# Binder design against a poly [ADP-ribose] polymerase

The target is a poly [ADP-ribose] polymerase from Dreissena polymorpha, or possibly one domain of it.

Target sequence: MLYVSCRKKKEMEQMNGMDGAEEKILFHGTKQDIIESICAENLDMHLAGSNQGAIYGHGTYFATAAKMSNHYTTPDPKSGHRYMLQCRVLVGKWTKGQTDLKRPPEIAESASDGYRKRYNSCVDNVLKPSIFCIFDHVQYYPEYVIEYE

Starting minibinder: LELPPKPKGVPAVRVTVRPARPEPGRDAYATTWRPLDEDATRLELLQVRRIATGEVVYRAPPQ

Folding the sequences together gives this model.
């Protein structure tokens, strides 16, 4: 949980330089039963089936505004309440997403150290992102559950 | 008192915020808000209640 996120943050800072993890508070809307599974069983969102699209790649989708994530919520049949996760997300370096991606693309000018570097996330708009697609579940962790009517 | 931030753009006047996992010292709160515009993009906090005790820990002055 927190320990795994700290290690991932350091790794991304080594790869991308200072502030290379680019931590953000982002929102993930999904069904209540999926949120309960994540919170009760400590499952990552990918294993719980909370993957909400493919336009920018086959990953977990987060929004910068809770209003956008609201489109993916469904009222609970018994309470009528909606649920959303507020997550801390290590977005790192990003690029424009593409359909069918299973991992972020390679950075065209990789470092001279002999191995390829990849972006850390894919977005809807490189200059002003509103949606982030994250492929590696250790890059995000749920901090709060938000219940609303 | 340190509260989690209200998610921007949620069009709701009653919002409960709780930790995703139970942790000592991190409470769940019921918050009540007044919308200041039709899309609820601007909100005024009216009340915060600690769920475990029922204690109202903040109440806005009447307008």
């Amino acid at each position: 949980m927190l320990y795994v996120s700290c290690r991932k943050k350091k790794e991304m800072e080594q790869m991308n330089g200072m502030d290379g993890a680019e931590e953000k508070i982002l929102f993930h809307g999904t069904k209540q039963d999926i949120i309960e599974s994540i919170c009760a069983e400590n499952l990552d969102m990918h294993l719980a089936g909370s993957n909400q699209g493919a336009i920018y790649g086959h990953g977990t989708y987060f929004a910068t505004a809770a209003k956008m994530s609201n489109h993916y919520t469904t009222p609970d049949p018994k309470s009528g309440h909606r649920y959303m996760l507020q997550c801390r997300v290590l977005v790192g370096k990003w690029t424009k997403g593409q359909t069918d991606l299973k991992r972020p693309p390679e950075i065209a000018e990789s470092a001279s150290d002999g191995y390829r570097k990849r972006y850390n996330s894919c977005v809807d708009n490189v200059l002003k992102p509103s949606i982030f697609c994250i492929f590696d579940h250790v890059q995000y962790y749920p901090e709060y559950v938000i219940e609303y009517e | 008192l340190e509260l989690p931030p209200k998610p921007k753009g949620v069009p709701a006047v009653r919002v409960t915020v709780r930790p995703a996992r139970p942790e000592p010292g991190r409470d769940a709160y019921a918050t009540t808000w007044r919308p200041l515009d039709e899309d609820a993009t601007r909100l005024e906090l009216l009340q915060v209640r600690r769920i475990a005790t029922g204690e109202v820990v903040y109440r806005a002055p009447p307008q």

All structures and binding outcomes here are computed predictions, not measurements.

## The binder's first strand and its surroundings

Step 1. Val15 and Pro19, in the binder's first strand, lightly touch target residues Ile146 to Tyr148 and Glu143 to Val145, respectively. How do Val15→Thr and Pro19→Gly alter the interaction?

Prediction: It is diminished, and the starting design remains the running best. No reliable pose emerges. Threonine is more polar than valine and glycine far more flexible than proline, so either could unsettle the strand.

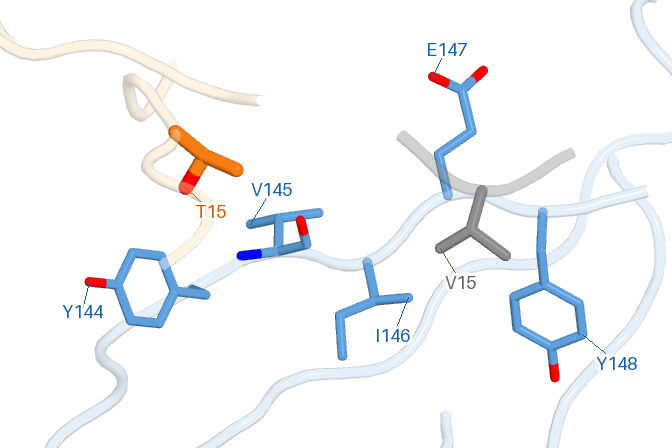
Val15→Thr near target Tyr144 to Tyr148, with the variant laid onto the earlier pose; close-ups show old side chains in gray, new ones in orange and target residues in blue. The close-ups each come from a single predicted structure, whose polar contacts are dashed; the description keeps to bonds found in a majority of the models.

Step 2. In the following loop, binder Ala20 rests on target Pro142 and Glu143, sharing a backbone hydrogen bond with Glu143, while Arg21 hydrogen-bonds to target Asn42. Do Ala20→Lys and Arg21→Leu improve binding?

Prediction: No, it binds worse, and both are dropped. The binder cannot be placed with confidence. Lysine may crowd alanine's spot, and leucine cannot make arginine's side-chain hydrogen bond.

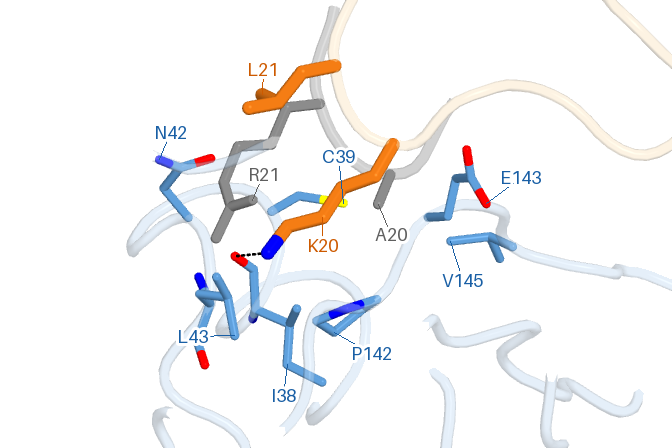
Ala20→Lys and Arg21→Leu, with target Asn42, Pro142 and Glu143.

Step 3. Binder Val13, in the first strand, and Leu43 and Arg49, in the third, have no lasting contact with the target. Would Val13→Arg, Leu43→Phe and Arg49→Thr make the binder better?

Prediction: Probably, yes, and all three are carried forward. The new residues also make no consistent contact, so the contacts do not explain the gain.

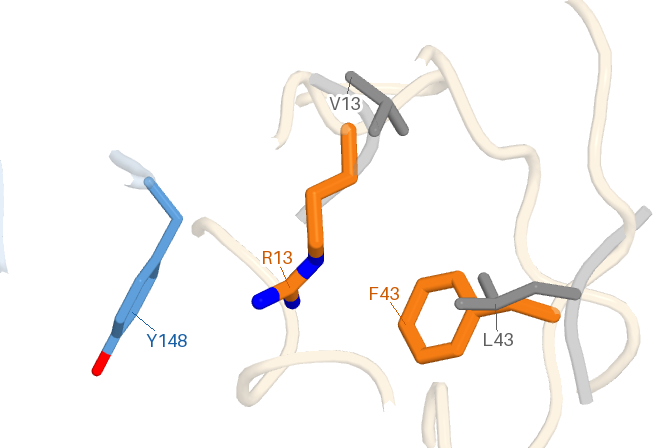
Binder mutations Val13→Arg and Leu43→Phe, with target Tyr148.

Step 4. Binder loop residues Glu2 and Pro4 make no regular target contact. Ala20 lies against target Pro142 to Tyr144 and bonds to the Glu143 backbone. Is the variant with Glu2→Arg, Pro4→Thr and Ala20→Pro a stronger binder than the running best?

Prediction: No, far weaker, and it is discarded. No dependable pose is found. Proline lacks a backbone NH and restricts the chain, which could disrupt the pairing with Glu143, though the other mutations may contribute.

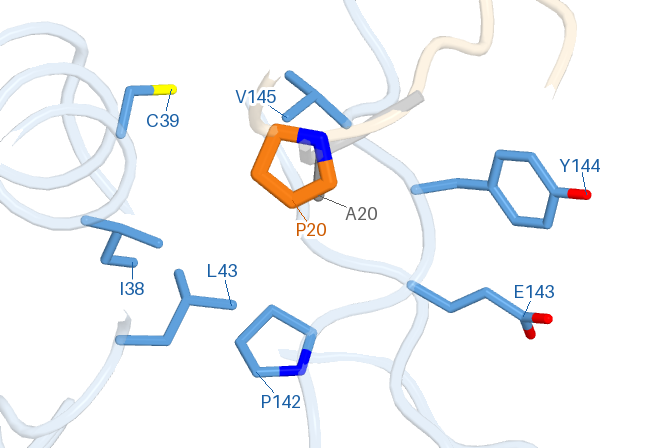
Ala20→Pro beside target Pro142 to Val145.

Step 5. In the loop before the first strand, binder Lys6 and Ala12 do not steadily touch the target in the running best. How do Lys6→Thr and Ala12→Phe alter the interaction?

Prediction: It is enhanced, and both are kept. Thr6 stays out of contact and Phe12 only grazes target Glu149, but binder Pro5, Pro7 and Val10 gain packing on target Gln86, Tyr148 and Asn70, respectively. The benefit may come from reseating the loop, and neither mutation can be credited alone.

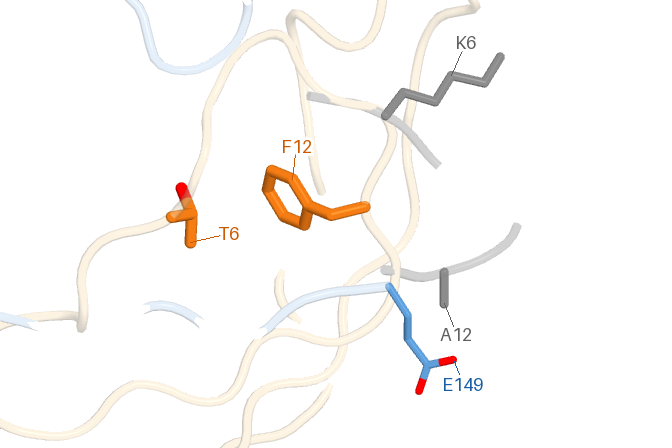
Ala12→Phe and Lys6→Thr, with target Glu149 and the old binder laid onto the new pose.

Step 6. Binder Arg18, in the first strand, packs against target Val145, bonds to its backbone and forms a salt bridge with target Glu36. Does Arg18→Trp improve binding?

Prediction: Yes, binding goes up, and Trp18 joins the running best. It keeps the Val145 contacts and trades the salt bridge for packing on target Glu147, probably helped by its broad ring. The binder's opening loop also rearranges: Pro4, Val10 and Pro11 gain contacts, while Pro5 and Pro7 lose some.

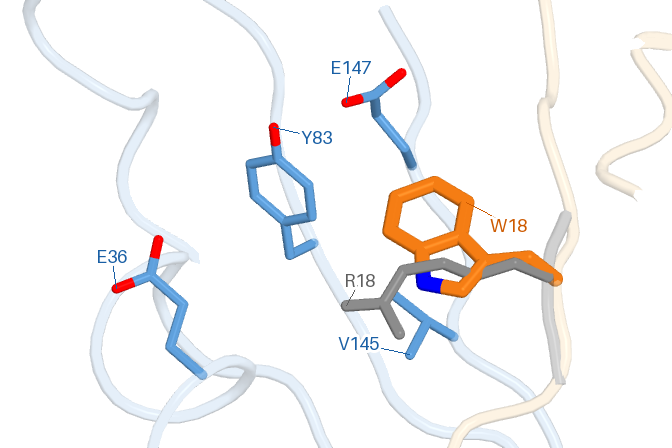
Arg18→Trp among target Glu36, Tyr83, Val145 and Glu147.

## Around the target's Tyr148 and Glu149

Step 7. In the running best, binder Phe12 now nestles against target Asn70, Met84 and Tyr148. Would Phe12→Asp make the binder better?

Prediction: Probably not; it looks worse, so Phe12 stays. Asp12 touches Tyr148 and target Glu149 and hydrogen-bonds to the latter's backbone. Binder Val10, Val15 and Val17 gain packing, but Arg13 and Arg14 lose their backbone bonds to Glu149. That weakened pairing, with an acid placed beside a glutamate, may explain the decline.

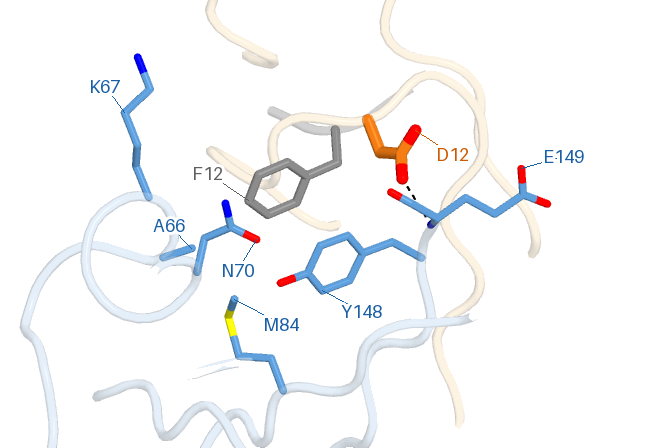
Phe12→Asp, with target Asn70, Met84, Tyr148 and Glu149.

Step 8. Besides Phe12 on that patch, the binder has strand residues Val17, against target Tyr144, and Pro19, brushing target Glu143 and Tyr144. Is the variant with Phe12→Ile, Val17→Ala and Pro19→Ala a stronger binder?

Prediction: No, far weaker, and none is kept. The binder adopts a different pose, with Ile12 on target Ile146, Ala17 still on Tyr144 and Ala19 out of steady contact. Shrinking several side chains together may remove the fit that holds the strand in position.

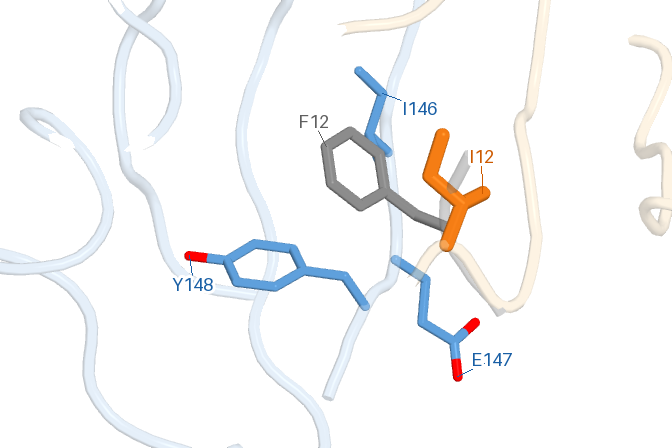
Phe12→Ile near target Ile146 to Tyr148, with the old binder laid onto the new pose.

Step 9. Binder loop residue Pro5 leans on target Tyr144, Phe12 occupies its patch, and Ala20 contacts target Pro142 and Tyr144 while bonding to the Glu143 backbone. How do Pro5→Leu, Phe12→Leu and Ala20→Arg alter the interaction?

Prediction: It is greatly diminished, and the variant is dropped. The pose shifts: Leu5 loses contact, Leu12 retains only Tyr148, and Arg20 merely skims target Met1, Asn42 and Leu43. Binder Pro4, Val10 and Pro11 lose packing too. As with lysine, a long side chain may not fit at position 20, though neither was tried alone.

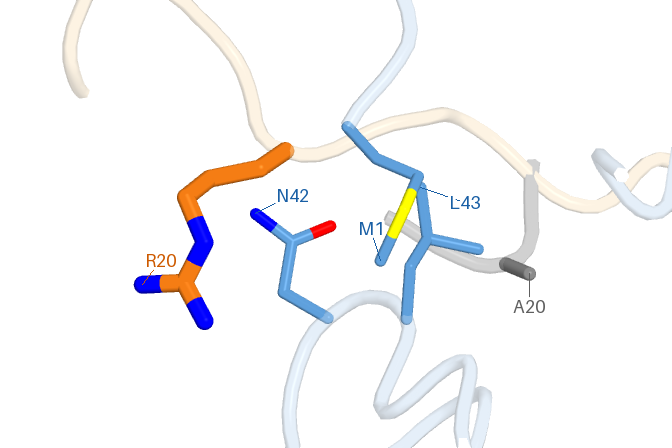
Ala20→Arg near target Met1, Asn42 and Leu43, with the old binder laid onto the new pose.

Step 10. Binder Arg13, at the start of the strand, now makes both a backbone hydrogen bond and a salt bridge with target Glu149. Does Arg13→Asp improve binding?

Prediction: No, binding stays about the same, and Arg13 is retained. Asp13 only brushes Glu149, and binder Arg14 loses its hold on that residue. The contacts do not explain why this costs so little; charge pairs exposed to water often contribute only modestly.

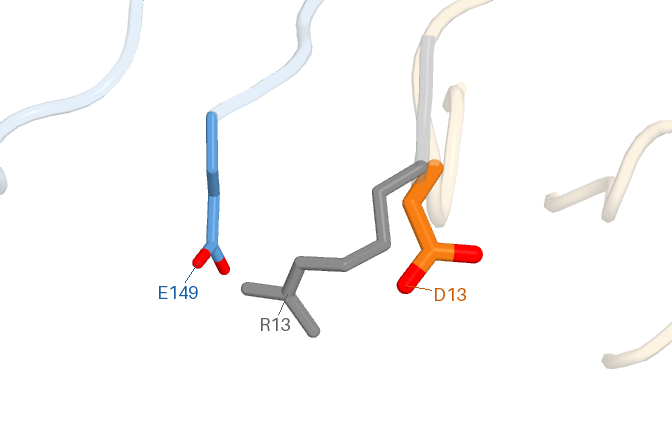
Arg13→Asp beside target Glu149.

## Along the paired strands

Step 11. Binder Pro19 makes only glancing contact with target Glu143 and Tyr144. Would Pro19→Ala alone make the binder better?

Prediction: Probably not; it looks unchanged, so Pro19 stays. Ala19 touches the same residues just as lightly, although binder Arg13 loses its backbone bond to target Glu149. The proline ring seems dispensable, which suggests that the large drop in step 8 involves the mutations at 12 or 17.

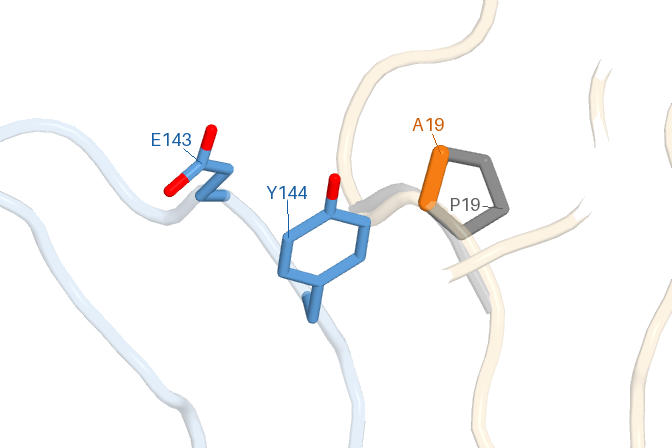
Pro19→Ala beside target Glu143 and Tyr144.

Step 12. Binder loop residue Gly9 grazes Ala66 in a target helix, while strand residue Arg14 packs against target Glu149 and bonds to its backbone. Is the variant with Gly9→Ala and Arg14→Lys a stronger binder than the running best?

Prediction: No, far weaker, and both are rejected. Ala9 has no lasting contact, and Lys14 only skims target Glu147 to Glu149. Binder Val17 replaces Val10 on target Ile146. The loop may need glycine's backbone freedom, or lysine may be a poor substitute for arginine's flat end group despite the shared charge.

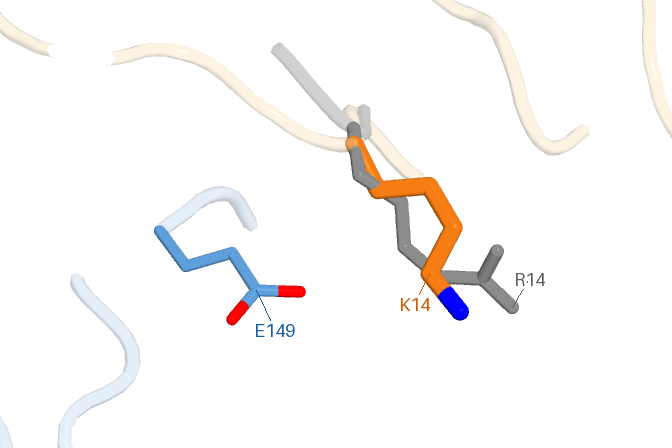
Arg14→Lys beside target Glu149.

Step 13. Binder Phe12 sits on target Asn70, Met84 and Tyr148, Arg13 bonds to target Glu149, and Trp18 covers target Val145 and Glu147. How do Phe12→Gly, Arg13→Asp and Trp18→Arg alter the interaction?

Prediction: It is enhanced, and all three enter the running best. Gly12 only grazes Glu149, but binder Val10 now packs on Tyr148, and Pro11 moves from target Lys67 onto Asn70 and Tyr148. Asp13 keeps the backbone bond to Glu149. Arg18 holds Val145 and forms a salt bridge, this time with Glu147.

Removing the phenyl ring plausibly lets the neighboring residues take over its patch. Asp13 alone was neutral and Trp18 earlier beat arginine, so the gain may come from Gly12 or depend on the combination.

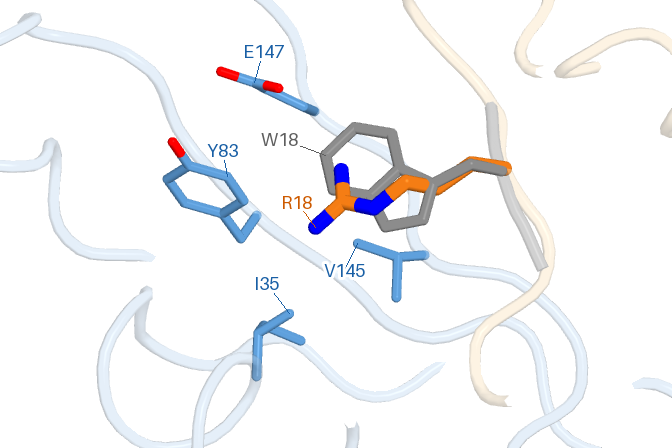
Trp18→Arg, with target Ile35, Tyr83, Val145 and Glu147.

## The binder's periphery and the central strand

Step 14. Binder Thr6 in the opening loop, Thr49 in the third strand and Arg59 in the fourth all lack steady target contacts. Do Thr6→Glu, Thr49→Arg and Arg59→Glu improve binding?

Prediction: No, binding stays about the same, and they are not adopted. None of the new residues engages the target, which probably explains the tolerance for altered charges. Binder Arg21 gains a hydrogen bond to target Asn42 without evident benefit.

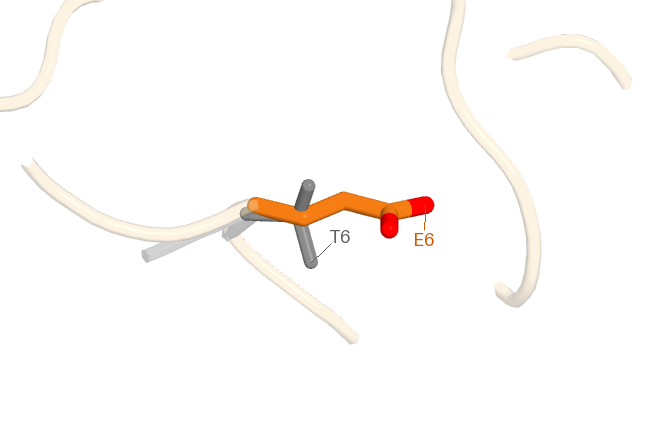
Thr6→Glu, with no target residue close enough to be drawn.

Step 15. Binder Pro11 rests on target Asn70 and Tyr148, Val15 also meets Tyr148, and Arg18 engages target Val145 and Glu147. Would Pro11→Gln, Val15→Asn and Arg18→Val make the binder better?

Prediction: Probably not; it looks worse, and the running best stands. Gln11 moves to target Lys67, Asn15 stays on Tyr148, and Val18 keeps only the backbone bond to Val145. Less nonpolar cover for Tyr148 and the lost salt bridge could both matter, despite new contacts from binder Pro7 and Arg21.

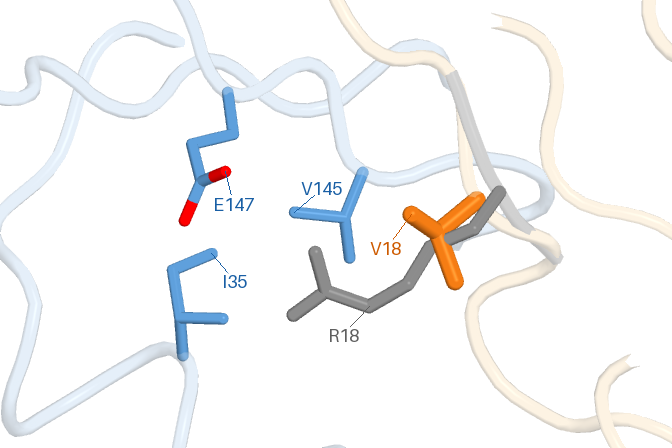
Arg18→Val, with target Ile35, Val145 and Glu147.

Step 16. Binder Thr16, midway along the strand, pairs with the backbone of target Glu147. Is the Thr16→Ser variant a stronger binder?

Prediction: No, equivalent, and Thr16 remains. Ser16 makes the same hydrogen bond. Because that bond uses main-chain atoms, threonine's extra methyl group probably matters little.

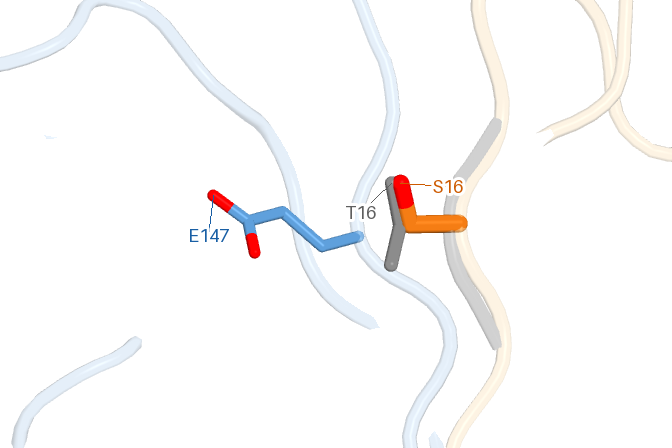
Thr16→Ser opposite target Glu147.

## The loops flanking the strand

Step 17. Binder Glu23, in the loop after the strand, has no persistent target contact. How does Glu23→Leu alter the interaction?

Prediction: It leaves the interaction essentially unaltered and is not kept. Leu23 finds no stable partner either, so its nonpolar surface presumably goes unused.

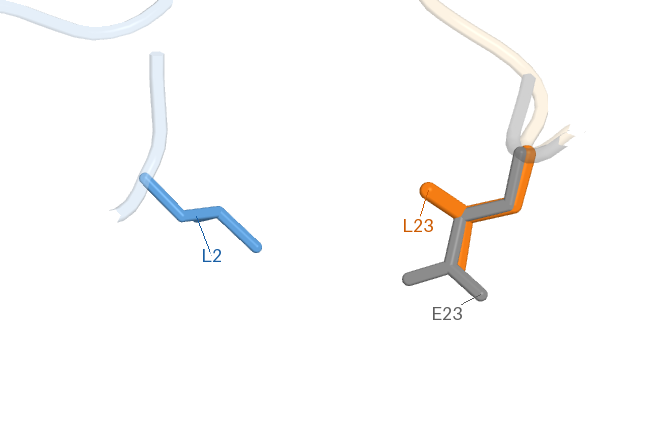
Glu23→Leu, with target Leu2.

Step 18. Binder Gly9 brushes target Ala66 and Lys67, Gly12 brushes target Glu149, and Arg18 packs on target Val145 and bridges to Glu147. Do Gly9→Met, Gly12→Ser and Arg18→Ile improve binding?

Prediction: No, it binds far worse, and all are dropped. Met9 packs and hydrogen-bonds with Lys67, and Ser12 meets target Tyr148 and bonds to the Glu149 backbone. However, binder Pro11 leaves Tyr148, and Asp13 and Arg14 lose their backbone bonds to Glu149. Ile18, like valine, keeps only the backbone bond to Val145. The new loop contacts may displace more useful ones, while isoleucine seems too short to reach Glu147.

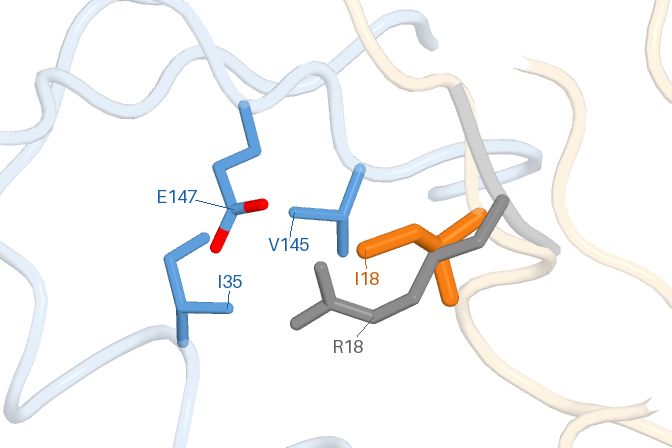
Arg18→Ile, with target Ile35, Val145 and Glu147.

## What this target wants from a binder

The best design comes from step 13. It has a confidently modelled interface and is predicted to bind far better than the start, from which it differs by Lys6→Thr, Ala12→Gly, Val13→Asp, Leu43→Phe and Arg49→Thr.

Final sequence: LELPPTPKGVPGDRVTVRPARPEPGRDAYATTWRPLDEDATRFELLQVTRIATGEVVYRAPPQ

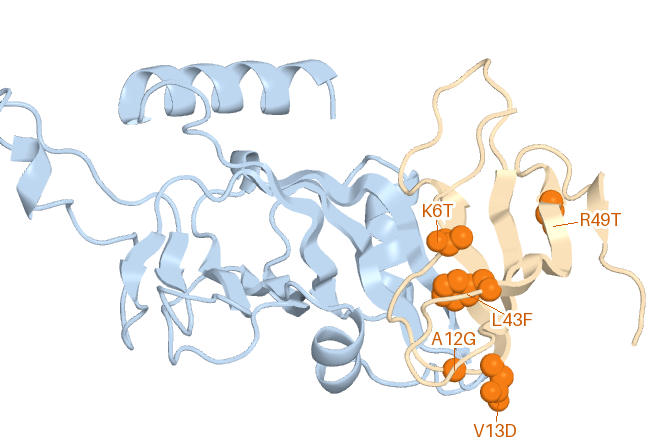
The whole final complex, with the target in pale blue, the binder in pale orange and side chains that differ from the start as orange spheres.

The predictions favor a binder strand that pairs with target Glu143 to Glu149. Backbone hydrogen bonds join binder Asp13 and Arg14 to Glu149, Thr16 to Glu147, Arg18 to Val145 and Ala20 to Glu143. Compact nonpolar side chains cover the adjacent target surface: Pro4, Pro5 and Val17 on Tyr144, Val10 and Val17 on Ile146, and Val10, Pro11 and Val15 on Tyr148.

At binder position 18, they favor a side chain that reaches across target Val145 to Glu147, as arginine and tryptophan can. Position 12 depends on context: phenylalanine can cover the patch around target Asn70 and Tyr148, or glycine can leave room for its neighbors. Serine at 16, alanine at 19 and leucine at 23 are tolerated without predicted gain.

The predictions argue against Asp12 and, less directly because these mutations came in groups, against valine or isoleucine at 18, polar residues at 15, and replacing Gly9, Arg14 or the small Ala20. Above all, they discourage new contacts that come at the expense of strand pairing.